A nanobody against a RadC-like JAB domain

The surface this nanobody covers on the RadC-like JAB domain-containing protein from Eubacteriales takes in a helix, the loop that follows it, a neighbouring strand and a loop near the start of the chain. It mixes charged side chains with nonpolar ones. Nothing here is measured: all structures and outcomes are computed predictions.

Target sequence: MQNEHELEVVNVRLVREPSLYSETPLNTPQAITELMADELSKYDREVMCVLNMKTNGQCINMNIASMGAINHTLISPREIFKSAILANASHVILLHNHRRKGMLTY

Starting nanobody: QVQLVESGGGLVQPRGSLRLSCAASGFTVSDALTSWYRQAPGKEREMVSTIMGSIPFPNYSDSVKGRFTISRDNAKNTVYLHMNSLKPEDTAVYYCNASRKGLNPWGQGTQVTVSS

Here is the predicted structure of the unmutated complex.
């Protein structure tokens, strides 16, 4: 039974995971997108990655948002933009596999 | 010859813990996206947790975040699901699935029952 006189107070933050590592530098969005496109092309299950970007084109971080549906096109804006808002990204690059290898940008 | 075998299920008390194992043979588990699914009686099979192949980045459904941890041991070719703070609603048959081009094997499942 919840107390009717109380309101939960929460914090919102990004949780860090182990960093993406590559022996080749990951200093451009193209290097990152190529590495991830190669990884995602191995799977028959749809996986969505969000690259959070600064105005100057540098990448802030990456969030992996699993959509799960290979033969569906339902994409949740909520899941795509959670990390972008928290990272104060100016824009995002979307990486997405499907029945055939593919990459999305906006 | 491709096979996944789940183990580690059983009967456990609420707030208890279990570790499920998914042993892979016939392919290298780090080449695939490995997921745990569960199916309770009368419900659809649902994704619980996923770990990517070359980049072992985990993902979790909202219902298990903070309580379950997925991990992988490449030397044993095995993926684990560490389940903590178990609740009666976690009662289900747990299935392992591996996804890569040309292969999408499923295990036979392992029963997890959480009861007082």
């Amino acid at each position: 039974m919840q107390n009717e006189h109380e309101l939960e107070v929460v914090n919102v933050r990004l949780v860090r995971e182990p960093s993406l590592y590559s022996e080749t530098p990951l200093n451009t969005p193209q290097a990152i997108t190529e590495l991830m496109a190669d990884e995602l092309s191995k799977y028959d299950r749809e996986v969505m990655c969000v690259l959070n970007m600064k105005t100057n084109g540098q990448c802030i971080n990456m969030n992996i948002a699993s959509m799960g549906a290979i033969n569906h096109t339902l994409i949740s804006p909520r899941e795509i933009f959670k990390s972008a808002i928290l990272a104060n990204a100016s824009h995002v690059i979307l990486l997405h596999n499907h029945r055939r290898k593919g990459m999305l940008t906006y | 010859q491709v096979q996944l075998v789940e183990s580690g299920g059983g009967l456990v008390q609420p707030r208890g813990s279990l570790r499920l194992s998914c042993a892979a043979s016939g392919f290298t588990v780090s080449d695939a996206l490995t997921s745990w699914y569960r199916q309770a009686p009368g419900k659809e099979r649902e994704m619980v947790s996923t770990i990517m192949g070359s980049i072992p980045f985990p993902n979790y459904s909202d219902s298990v975040k903070g309580r379950f941890t997925i991990s992988r041991d490449n030397a044993k070719n095995t993926v684990y699901l560490h389940m903590n703070s178990l609740k009666p609603e976690d009662t289900a048959v747990y299935y392992c699935n591996a996804s890569r081009k040309g292969l999408n094997p499923w295990g036979q499942g392992t029963q997890v029952t959480v009861s007082s």

Numbering is sequential along each chain. At the start, CDR2 lies against target E17, L20, E39 and I64, CDR3 follows the target backbone from S41 to D44, and binder S35, Y37 and N97 hydrogen-bond to target R45. Each mutant is made from, and compared with, the incumbent, the best design so far.

The first mutant carries F57->R, replacing a CDR2 ring that rests against target E17 and I64. One would expect it to bind more weakly than the starting design. The mutant cannot be placed reliably on the target, so its contacts are unknown, but arginine may be a poor cover for the nonpolar I64.

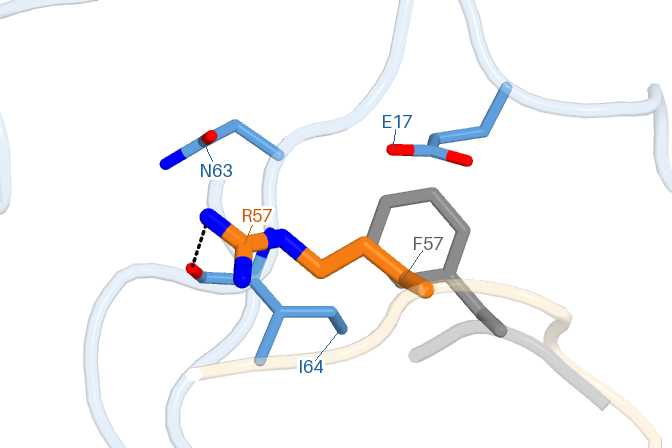
F57->R beside target E17, N63 and I64, with the old side chain gray, the new one orange and target residues blue. The close-ups each come from a single predicted structure, whose polar contacts are dashed; the text counts only contacts that most of the models share.

K101->P alters a CDR3 lysine that hydrogen-bonds to the backbone of target S41 and pairs backbone to backbone with K42. On this prediction, the edit would make binding weaker. No dependable pose emerges. Proline lacks an amide hydrogen and constrains the chain, either of which could upset that pairing.

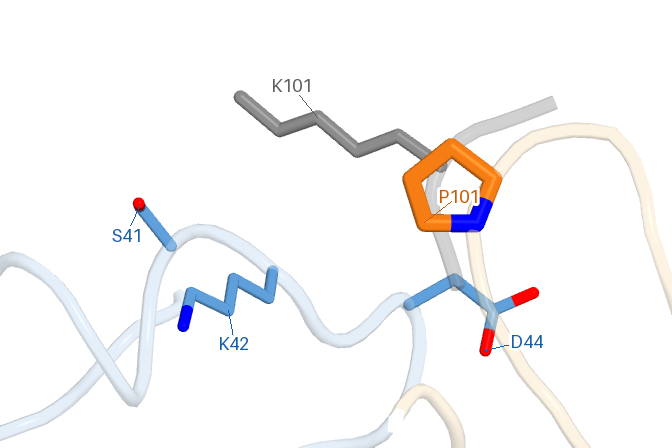
K101->P with target S41, K42 and D44.

N104->D changes a CDR3 asparagine that has no lasting contact with the target. Predicted affinity improves, and the mutant becomes the incumbent. The aspartate forms a salt bridge with target R45, the likely source of the gain, since it adds a complementary charge with little change in shape. Binder S35 gives up its bond to that arginine, while binder Y37 reaches the backbone of target G68 and the binder's own R45 meets target I70.

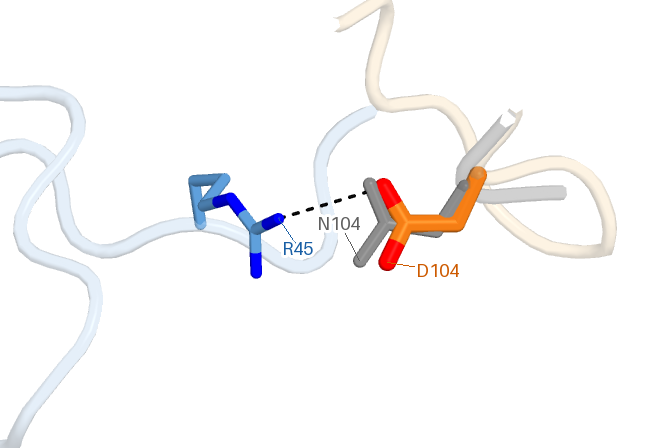
N104->D with target R45.

M52->Y replaces a CDR2 methionine lodged among target E39, Y43, I64 and M67. The binder is predicted to hold on more loosely than the incumbent does. Its placement is uncertain, though a rigid ring plausibly fits badly where a flexible chain sat.

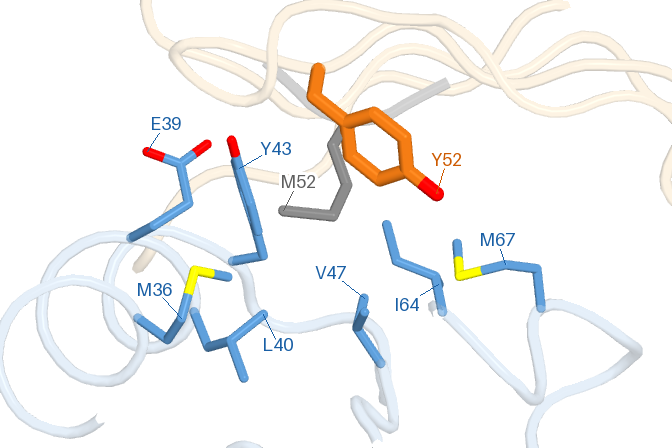
M52->Y amid target M36, E39, Y43, I64 and M67.

I55->Y acts on a CDR2 isoleucine touching target L20, M36 and E39. One would expect this mutant to bind more tightly, and the edit is carried forward. Tyrosine keeps L20 and E39 and trades M36 for L35, while binder N59 regains a hydrogen bond to the backbone of target I64. The broader side chain may span the gap between the target's loop and helix better.

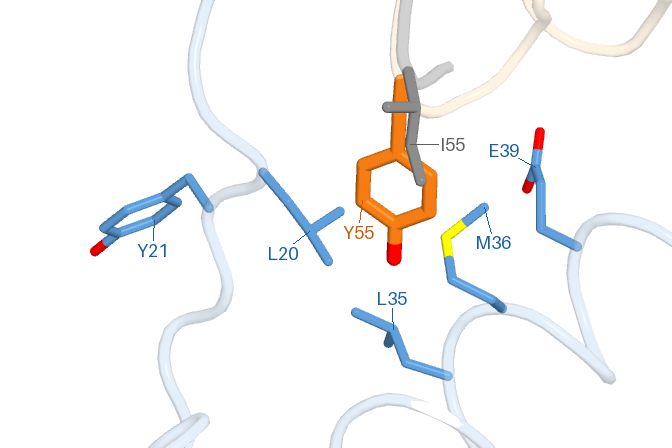
I55->Y with target L20, Y21, L35, M36 and E39.

L33->I moves the branch point of a CDR1 leucine that lies against target Y43 and M67. On this prediction, binding would be weaker. Isoleucine touches target Y43 and R45 but leaves M67. Binder S35 and K101 gain contacts, yet binder Y37 loses its hydrogen bonds to target R45 and G68, suggesting that the altered shape shifts how the framework sits.

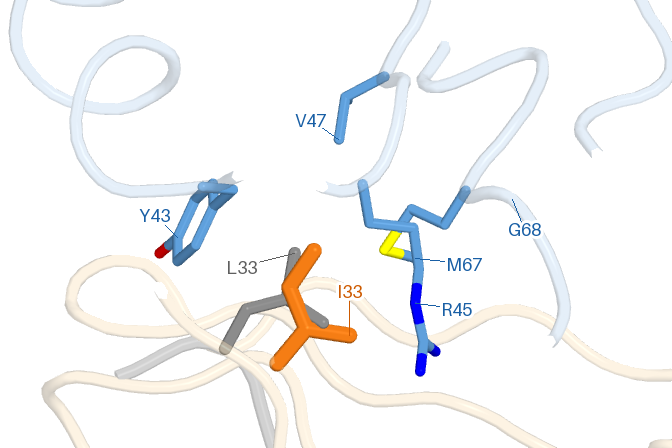
L33->I with target Y43, R45, V47, M67 and G68.

M52->H edits the CDR2 methionine, which in the present incumbent contacts target M36, E39, L40, Y43 and M67. Computed affinity declines sharply. There is no trustworthy pose to inspect, but a polar ring is probably ill suited to this largely nonpolar hollow.

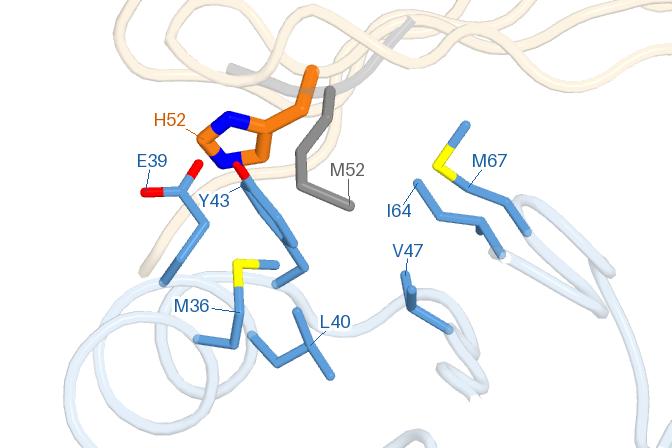
M52->H laid onto the earlier design's pose, with target M36, E39, L40, Y43 and M67.

N59->F replaces a CDR2 asparagine that hydrogen-bonds to the backbone of target I64 and touches M67. The modelled binder holds on more tightly, and it becomes the incumbent. The ring lies along the target strand across I64, A65, S66 and M67, and binder T50 gains a hydrogen bond to the M67 backbone. Together these seem to more than repay the lost bond.

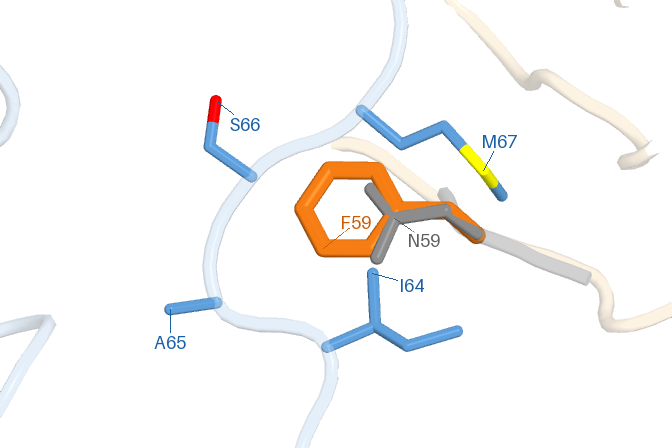
N59->F with target I64, A65, S66 and M67.

M52->I puts a branched side chain where methionine now meets target M36, E39, Y43 and M67. One would expect far weaker binding than the incumbent's. Isoleucine keeps all of these but M36, and binder Y37, R45 and T50 lose contacts with target G68, I70 and M67, respectively. Since tyrosine and histidine also fare worse, the site appears to need methionine's slender reach as well as its nonpolar character.

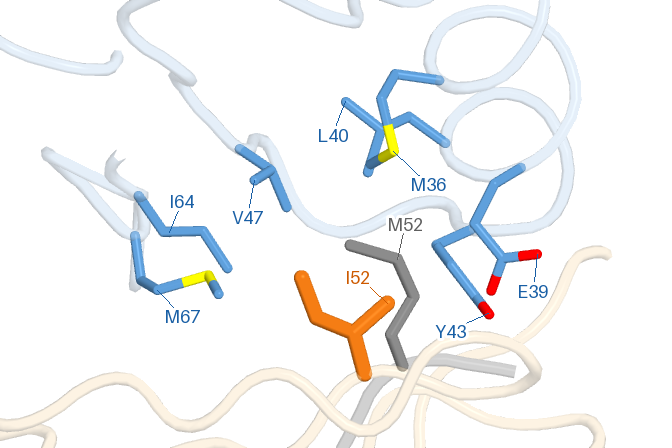
M52->I amid target M36, E39, Y43 and M67.

L33->F places a ring at the CDR1 leucine bordering target Y43 and M67. By this prediction, the edit would make binding much weaker. Phenylalanine keeps both neighbours and adds target R45 and V47, but the binder's hydrogen bonds to the G68 and M67 backbones disappear, and its M52 parts from target M36. The extra bulk may wedge the surfaces apart.

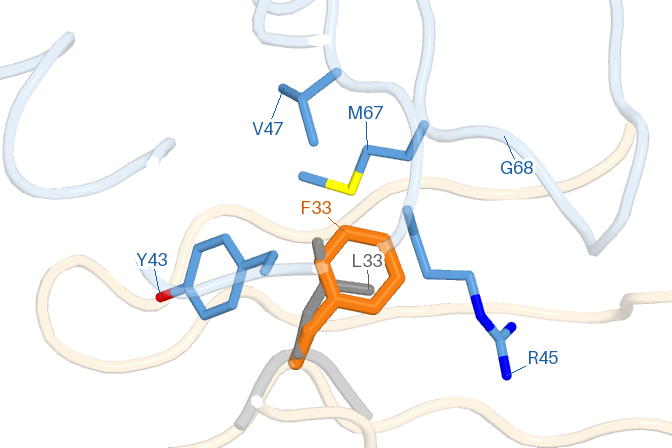
L33->F with target Y43, R45, V47, M67 and G68.

L103->M exchanges a CDR3 leucine that makes no persistent contact with the target. Predicted affinity is about the same, so the incumbent stays. Methionine finds no steady partner either, which probably explains the indifference.

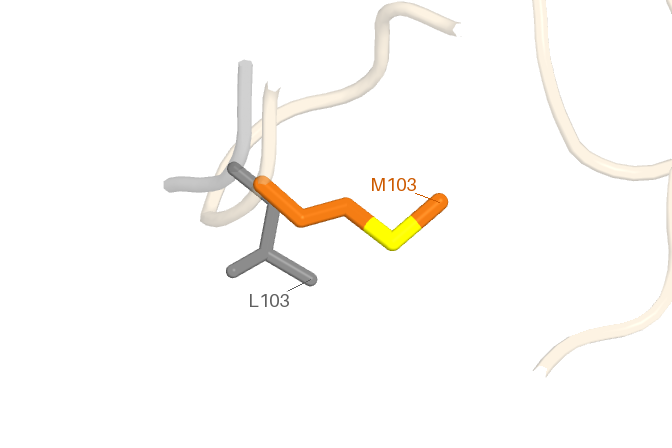
L103->M, with no target residue near enough to draw.

R100->G removes a CDR3 side chain that only grazes target K42, Y43 and D44. The binder is expected to hold on far more loosely. Glycine still brushes K42 and D44, so local contacts hardly explain the drop. Farther away, binder Y37 and R45 lose their hold on the target's G68 and I70 loop, perhaps because a more flexible CDR3 changes how the binder sits.

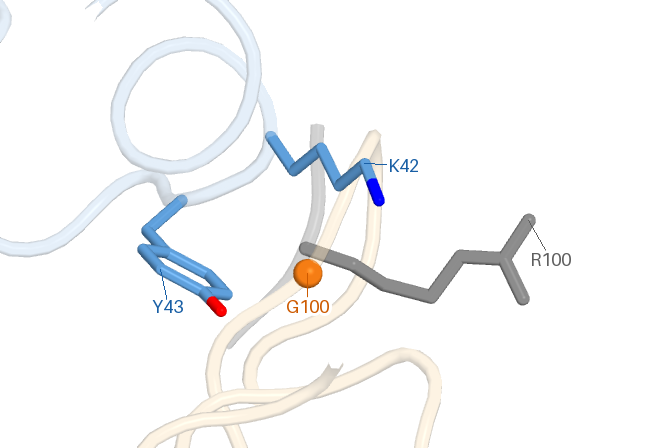
R100->G with target K42 and Y43.

F59->D substitutes a carboxylate for the CDR2 ring covering target I64 through M67. One would expect this mutant to bind much more weakly. Aspartate touches M67 and hydrogen-bonds to its backbone, but abandons the rest of the strand, and binder L33 and T50 lose contacts with M67. As with asparagine, a small polar group seems worth less here than broad coverage, and partly burying a charge may add to the cost.

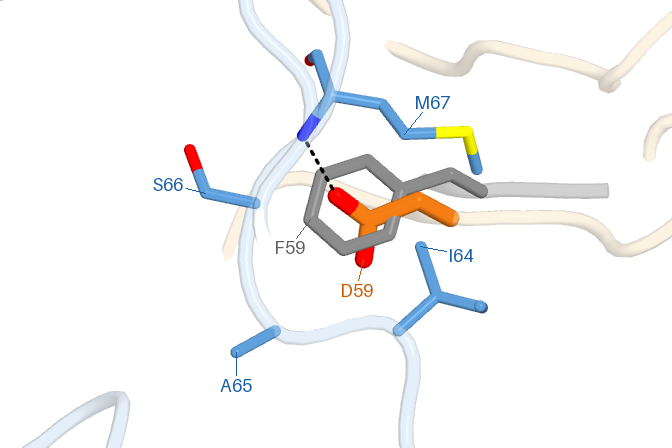
F59->D with target I64, A65, S66 and M67.

L33->W brings tryptophan to the CDR1 site where leucine contacts target Y43 and M67. On this prediction, binding would be far weaker. The new residue retains both, reaches target L40 and hydrogen-bonds to E39, yet binder Y37 and T50 again lose their bonds to the target backbone. Every replacement tried at this position breaks the bond from Y37 to target G68, suggesting that leucine's shape lets the framework settle close.

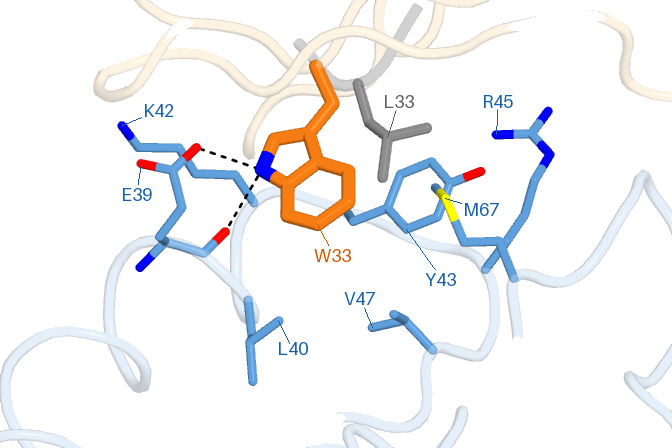
L33->W with target E39, L40, Y43, R45 and M67.

G53->S adds a side chain to a CDR2 glycine whose backbone hydrogen-bonds to target Y43. Modelled affinity falls steeply. Serine preserves that bond, leans on Y43 and adds a backbone bond to target E39, but binder M52 loses target M36 and E39, and binder T50 loses its bond to M67. Even a small side chain here may displace the neighbouring methionine.

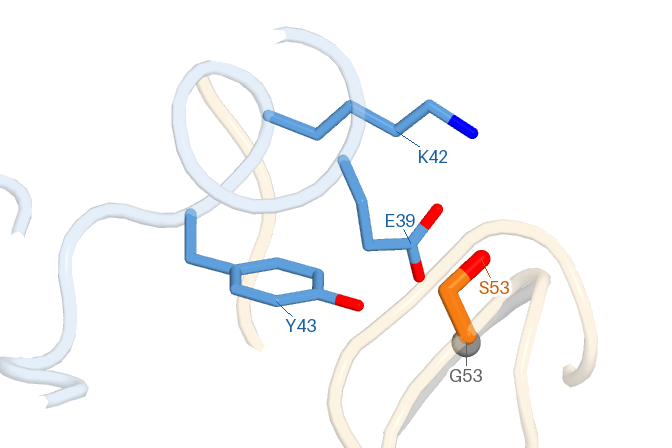
G53->S with target E39, K42 and Y43.

S99->W replaces a CDR3 serine that hydrogen-bonds to the backbones of target D44 and R45 and rests against the latter. The binder is predicted to grip far more loosely than the incumbent. Tryptophan touches both residues but makes neither bond, and contacts with target I70 and S19 are lost elsewhere. A small hydroxyl probably reaches this backbone as a bulky ring cannot.

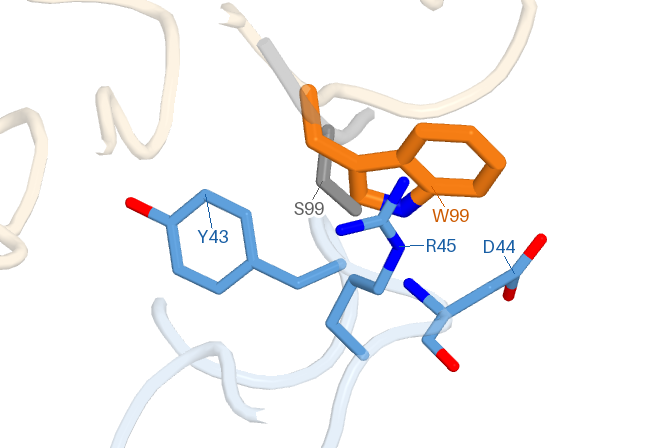
S99->W with target Y43, D44 and R45.

The best design overall carries I55->Y + N59->F + N104->D. It is predicted to bind far better than the start, with moderate confidence in the modelled interface.

Final nanobody: QVQLVESGGGLVQPRGSLRLSCAASGFTVSDALTSWYRQAPGKEREMVSTIMGSYPFPFYSDSVKGRFTISRDNAKNTVYLHMNSLKPEDTAVYYCNASRKGLDPWGQGTQVTVSS

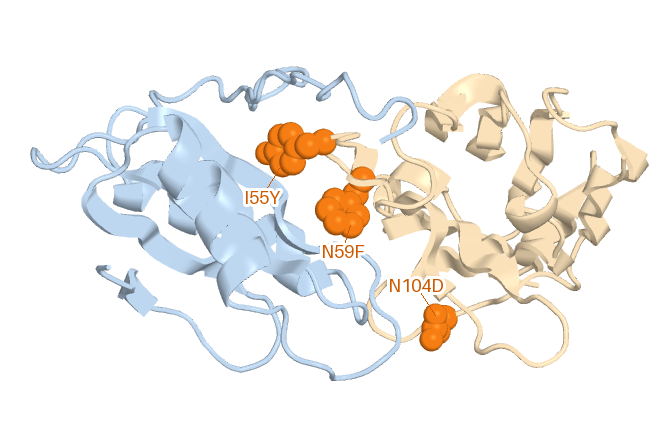
The final complex, with the target pale blue, the binder pale orange and the side chains changed from the start as orange spheres.

The predictions favor a binder that covers the target's open surfaces with aromatic rings and answers target R45 with a negative charge. Binder Y55 spans target L20, L35 and E39, binder F59 covers the strand from I64 to M67, and binder D104 joins Y37 and N97 around the target arginine. Between these patches, the predictions favor exact fit: leucine at binder position 33, methionine at 52 and glycine at 53. They also favor keeping binder F57, along with S99 and K101 for their bonds to the target backbone and R100 despite its slight contact, while position 103 accepts leucine or methionine.

They argue against trading the rings at 57 and 59 for charged side chains, against glycine at 100 or proline at 101, and against added bulk at 33, 52, 53 or 99. New local contacts tend to be a poor bargain when binder Y37 or T50 loses its hydrogen bond to the target backbone in exchange.